Biochemist: The target is hemerythrin from Paramagnetospirillum kuznetsovii.

Target sequence: MQSIQWDPSFSVGIAKLDDDHKKLIQLINSLYEAWNLGKDGLVIGSLFDALQVYTDSHFQREEAVLLALEYDRMPQQQHAHACLVGALQNFRTRYLAGGQATKPTAEMNAFLRSWLLDHILTEDLMYRALLASPESLALFDPYRLDL

Starting binder: SDELRREFFGDMSEEEFDEAADRRFEYIRENDPEMREQYEKHGLETAQDYFDAFERELGEDALAFLYQIVLFRAPQ

A model of the two together, with the target as the first chain:
């Protein structure tokens, strides 16, 4: 199973959001490992539930940051987040139903990798450039946001 | 440091965490037929039984993911 490794190029410049992404990577890697070891539906279902809950928590924090920055693509970001949540729920229905974990396929493994990395590298790049500006960072204190 | 572990619990006491964890456990049992089947299959009656079973399979480090579920879903 090809695990996802954190890379400094994934950083969005806010420590709390970077920590979220690192934890999501760890969750996905734990799910891959559990599938490869043949763990049963208690383990797989639990890791998936954790992934869904943590994803919701992360999106709430990310949207709070972007709202504070008056990000002009907020509707697009929120729509992308909703689509990612829905895709994750559909993944559970398709591949984890029936009380036994489905054996992983190449498509299942690629889904979770693409699901996370497309969020980071495609959507978050749009606001990462905004946050890299000294003028924007001067307007923002990530330790003062209610995260 | 243990600062990251405090972020899982926040200001919640151990007793408050245990109560929230049991409420979450019952909520899942009532509303998720697939996990209810797993809980019954594994003989899980409390949140602690669930945490113990998960830790046995994946180890203590992975347990932190399940604690996040309780903190996110703590009662309003």
């Amino acid at each position: 199973m090809q695990s996802i490794q954190w890379d400094p190029s994934f950083s969005v410049g806010i420590a709390k959001l970077d920590d979220d992404h690192k934890k999501l990577i760890q969750l996905i890697n734990s799910l891959y490992e559990a599938w490869n070891l043949g763990k049963d539906g208690l383990v797989i279902g639990s890791l998936f539930d954790a992934l869904q809950v943590y994803t919701d928590s992360h999106f709430q924090r990310e949207e709070a940051v972007l709202l504070a920055l008056e990000y002009d693509r907020m509707p697009q970001q929120q729509h992308a987040h909703a689509c990612l949540v829905g895709a994750l729920q559909n993944f559970r229905t398709r591949y984890l139903a029936g009380g036994q974990a489905t054996k992983p396929t190449a498509e299942m493994n690629a889904f979770l990798r693409s699901w996370l990395l497309d969020h980071i590298l495609t959507e978050d790049l749009m606001y990462r450039a905004l946050l890299a500006s000294p003028e924007s960072l001067a307007l923002f204190d990530p330790y003062r946001l209610d995260l | 440091s243990d600062e990251l572990r405090r972020e899982f619990f926040g200001d919640m006491s151990e007793e408050e965490f245990d109560e929230a964890a049991d409420r979450r456990f019952e909520y899942i049992r009532e509303n998720d037929p697939e996990m209810r089947e797993q809980y019954e299959k594994h003989g899980l009656e409390t949140a602690q039984d669930y945490f113990d079973a998960f830790e046995r399979e994946l180890g203590e480090d992975a347990l932190a993911f399940l604690y996040q579920i309780v903190l996110f879903r703590a009662p309003q």

Structural biologist: All structures and binding outcomes here are computed, not measured.

Biochemist: The first round swaps the binder's L to K at position 58. What happens?

Structural biologist: The calculation strongly disfavors it. L58, in helix 4, rests against the target's V43 and L47, and the lysine variant has no reliable placement. A charge is probably costly against those hydrocarbon side chains. The starting binder remains the parent sequence, our best so far.

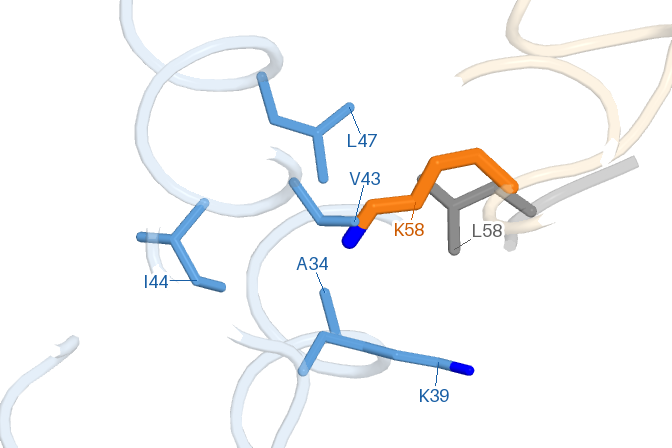
L to K at 58, overlaid on the earlier pose, with the old side chain gray, the new one orange and target residues, including V43 and L47, blue. In every panel, a dashed line is a polar contact in that particular model; the text goes by what most predictions agree on, which may be fewer bonds.

Biochemist: What about E to N at position 57?

Structural biologist: That is disfavored and dropped. E57 makes a salt bridge and a backbone hydrogen bond with the target's K39, and lies against its V43. The variant's pose is uncertain, but asparagine, one carbon shorter, may lack the reach.

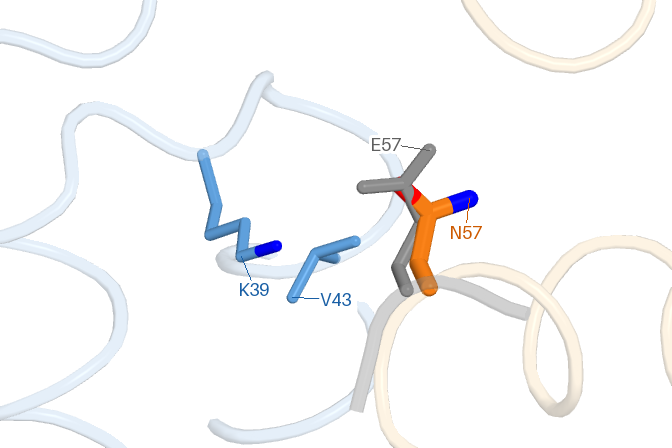
E to N at 57, with target K39 and V43.

Biochemist: And L to F at position 44?

Structural biologist: It is heavily disfavored. L44 sits in the loop between helices 3 and 4, touching the target's L42. No dependable complex emerges with phenylalanine. Both side chains are hydrophobic, so I suspect the ring's size or shape.

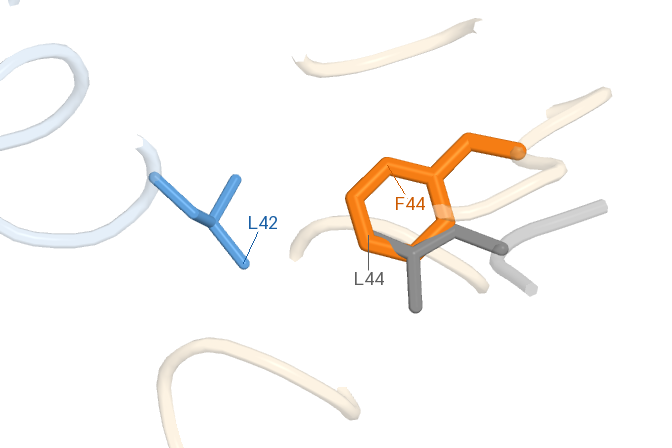
L to F at 44, with target L42.

Biochemist: This round combines R to H at position 24, Q to S at 38, H to V at 42 and F to T at 72.

Structural biologist: The set is strongly disfavored, and its docking is unresolved. In the parent, R24 pairs with the target's D49, Q38 hydrogen-bonds to the backbone of target L42, and H42 to target D40. F72 covers the target's V53, D56, S57 and Q60. Every replacement is smaller, but none can be blamed individually.

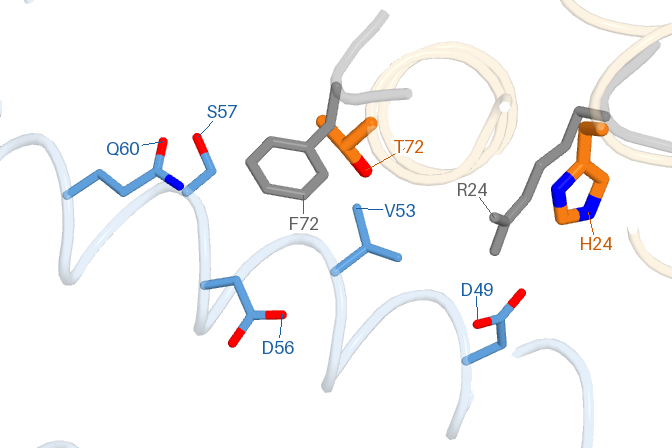
F to T at 72 and R to H at 24, overlaid on the earlier pose, with target D49, V53 and S57.

Biochemist: How does E to K at position 34 fare?

Structural biologist: The calculation is indifferent, so the parent stays. E34, in helix 3, only grazes the target's R92 and L96 through G98. Lysine settles against target A97, while the binder's I69 loses touch with target D49. This position seems peripheral enough to tolerate reversed charge.

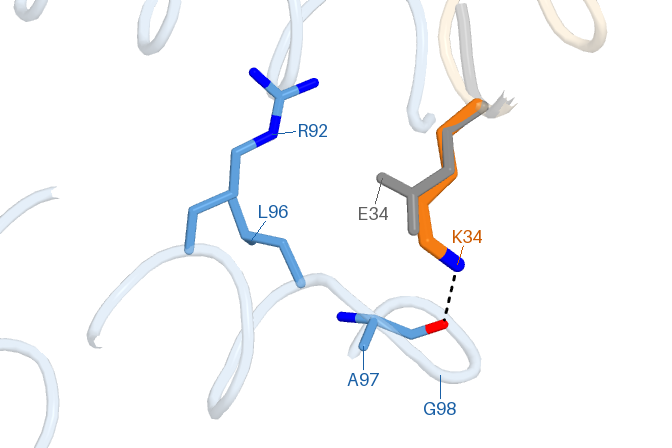
E to K at 34, with target R92, L96 and A97.

Biochemist: Now take L to Q at position 4, E to M at 34, M to T at 35 and Q to V at 68.

Structural biologist: Together they are sharply disfavored, with no trustworthy pose. L4 has no lasting target contact and E34 very little, but M35 lies over the target's G45 and Q68 against its Y54. Short, branched replacements might leave gaps there, though the swaps cannot be separated.

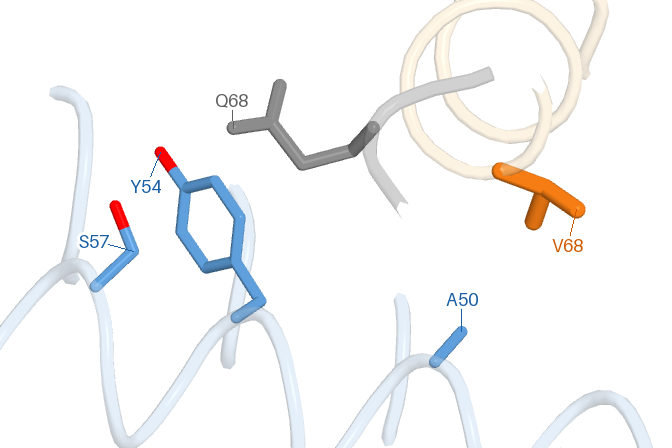
Q to V at 68, overlaid on the earlier pose, with target A50, Y54 and S57.

Biochemist: What does E to W at position 57 do?

Structural biologist: The calculation strongly disfavors it and cannot place the binder with confidence. A bulky indole may be a poor substitute for a slim, polar-tipped chain beside the target's K39 and V43. E57 stays.

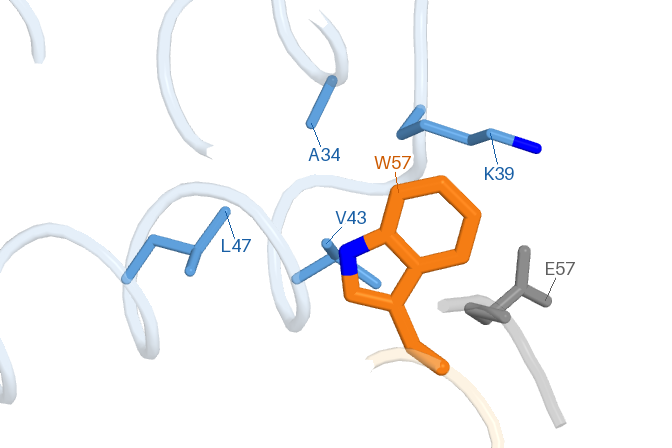
E to W at 57, with target A34, K39, V43 and L47.

Biochemist: And F to T at position 8?

Structural biologist: It is neither favored nor disfavored, and is not kept. F8, in helix 1, merely brushes the target's K23, and threonine makes no persistent contact. There appears to be little to lose here.

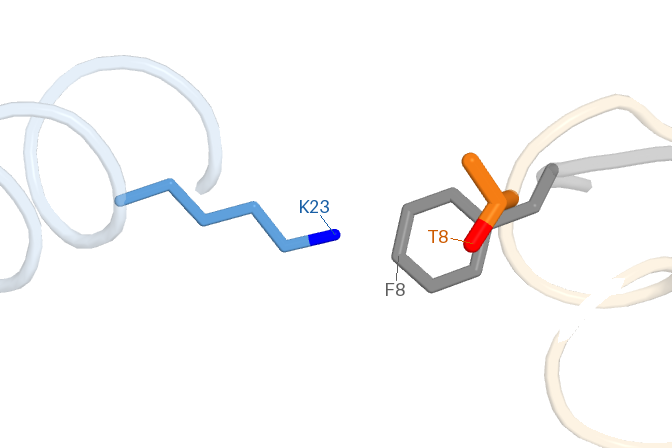
F to T at 8, with target K23.

Biochemist: Next are L to R at position 44, E to Q at 57, L to Y at 66 and F to A at 72.

Structural biologist: That combination is heavily disfavored and yields no credible arrangement. It puts a charge where L44 meets target L42, neutralizes the partner of target K39, enlarges a residue that skims target S46, and removes the ring over target V53. Which matters most is unclear.

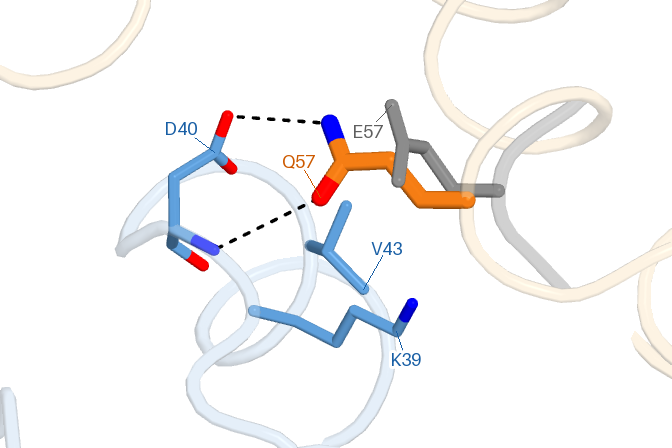
E to Q at 57, with target K39, D40 and V43.

Biochemist: What about D to M at position 32, M to Q at 35, Q to I at 68 and F to S at 72?

Structural biologist: These are strongly disfavored, and the pose is uncertain. Methionine cannot reproduce the salt bridge from the loop residue D32 to the target's R92, and serine offers little to cover its V53. The parent's contacts with target G45 and Y54 are also at stake, so the cause may be shared.

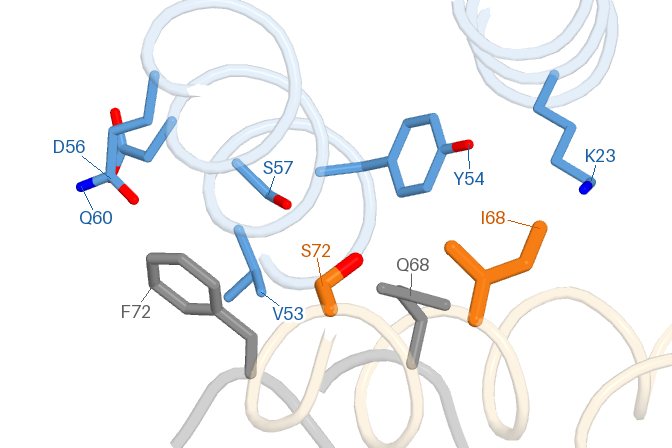
F to S at 72 and Q to I at 68, with target V53, Y54 and S57.

Biochemist: Consider E to A at position 34, E to K at 37, H to Y at 42 and L to A at 44.

Structural biologist: The calculation strongly disfavors the group and settles on no convincing complex. E34 and E37 hardly engage the target. H42 and L44 both touch its L42, and H42 also bonds to its D40, making those two swaps the likelier, though unproven, culprits.

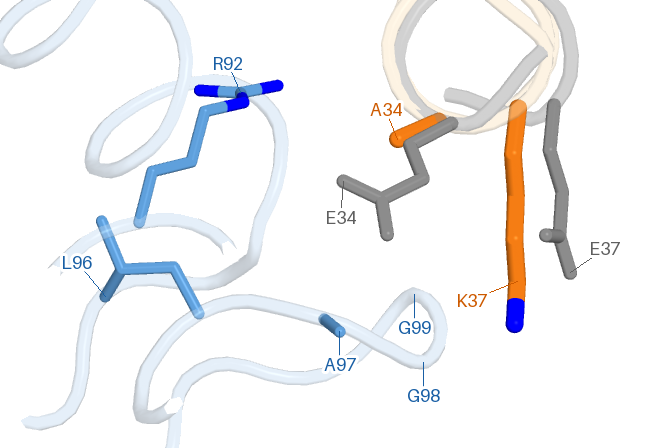
E to A at 34 and E to K at 37, overlaid on the earlier pose, with target R92, L96 and A97.

Biochemist: And F to Y at position 54, F to A at 65, I to L at 69 and F to S at 72?

Structural biologist: They are sharply disfavored, without a reliable pose. In the parent, F54 sits on the target's S46 and L47, F65 on its Q26 and L27, and I69 on its D49, A50 and V53. Stripping two rings from helix 5 plausibly removes too much packing surface, but no swap is isolated.

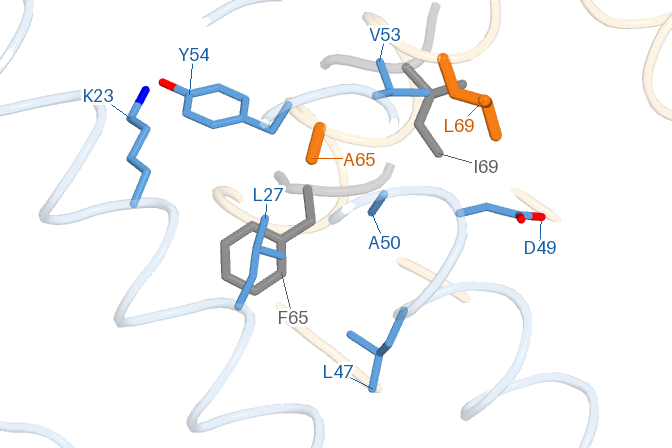
F to A at 65 and I to L at 69, with target L27, A50 and V53.

Biochemist: How about Q to M at position 68?

Structural biologist: The calculation strongly favors it, and this becomes the parent sequence. Glutamine touches only the target's Y54, while methionine also reaches its K23. Nearby, the binder's F65 adds contacts with target S30 and L47, and R73 gains a salt bridge to target D56. A flexible, nonpolar chain suits an aromatic ring and a lysine's hydrocarbon stem, and may help helix 5 settle.

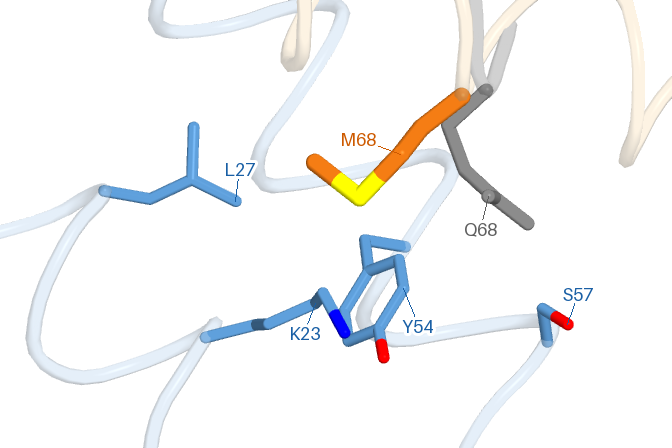
Q to M at 68, with target K23, L27, Y54 and S57.

Biochemist: On that parent, what does F to I at position 72 do?

Structural biologist: It is favored and carried forward. Here F72 contacts the target's V53, Y54 and S57, and isoleucine meets the same three, while the binder's F54 loses target V43. The contacts don't explain the gain, though a compact hydrophobic chain may fit more comfortably.

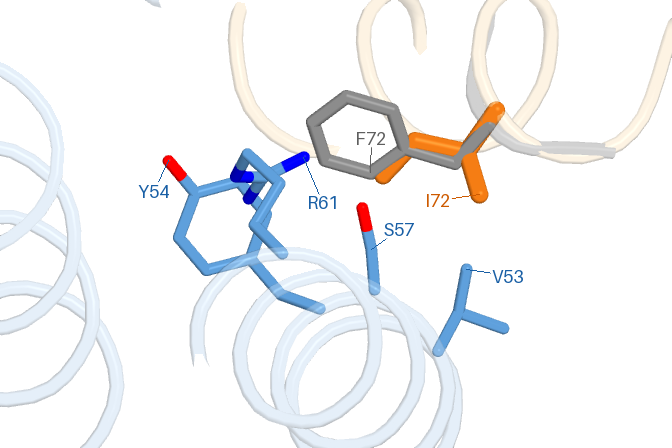
F to I at 72, with target V53, Y54, S57 and R61.

Biochemist: Now E to Q at position 57, L to M at 58, F to Y at 65 and M back to Q at 68.

Structural biologist: The set is favored by the calculation and becomes the parent. Q57 gives up the salt bridge to target K39, but keeps the backbone bond and V43 contact and adds a hydrogen bond to target D40. M58 stays on the target's V43, trading L47 for A34 and K39. Y65 exchanges target Q26 for Y54 and hydrogen-bonds to S30, something phenylalanine's ring cannot do. Q68 loses target K23, and F54 regains target V43. No single swap earns the credit, but neither the charge at 57 nor methionine at 68 is indispensable in this setting.

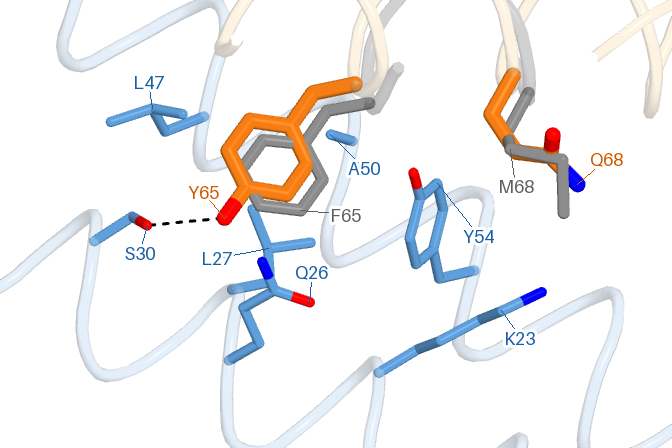
F to Y at 65 and M to Q at 68, with target K23, L27, S30 and Y54.

Biochemist: What about Q to E at position 38, Y to F at 39, Y to F at 65 and I to A at 69?

Structural biologist: The calculation sees little difference, so the parent stands. E38 keeps its contacts with target G41 and L42 but brings a negative charge near D40, and F39 still touches target L42. F65 loses the hydrogen bond to target S30 and the L47 contact, regaining Q26. A69 retains only target V53. These changes may be minor or may offset one another.

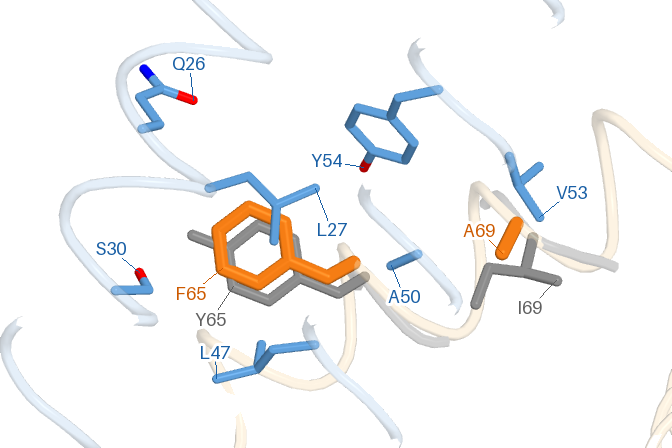
Y to F at 65 and I to A at 69, with target L27, S30, A50 and V53.

Biochemist: Which design is best overall?

Structural biologist: The one with Q57, M58, Y65 and I72. It is strongly favored over the start, with a confidently predicted interface.

Final binder: SDELRREFFGDMSEEEFDEAADRRFEYIRENDPEMREQYEKHGLETAQDYFDAFERQMGEDALAYLYQIVLIRAPQ

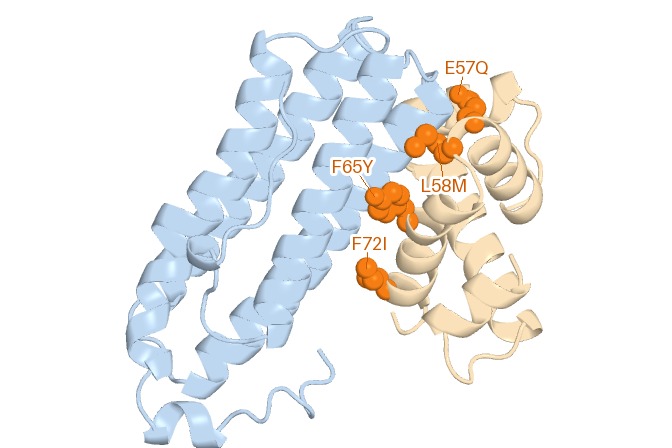
The final complex, with the target pale blue, the binder pale orange and side chains that differ from the start as orange spheres.

Biochemist: So what does this target want from a binder?

Structural biologist: The predictions favor hydrophobic coverage of two patches, edged with polar contacts. Around the target's L42, V43 and L47, that means binder Y39, Y50 and F54, leucine at 44, and leucine or methionine at 58. Position 57 suits glutamate or glutamine, apparently long enough to reach target K39.

Across the target's L27, V53 and Y54, they favor an aromatic ring at 65 and isoleucine over phenylalanine at 72. Methionine at 68 helps as a single swap, although the best design has glutamine. That design also has hydrogen bonds from Q38 and H42, and salt bridges from binder R24 to target D49, R73 to D56, and D32 and E34 to R92.

The predictions argue against lysine at 58, phenylalanine at 44, and asparagine or tryptophan at 57. Every set placing alanine, serine or threonine at 72 is also disfavored, though that swap never appears alone.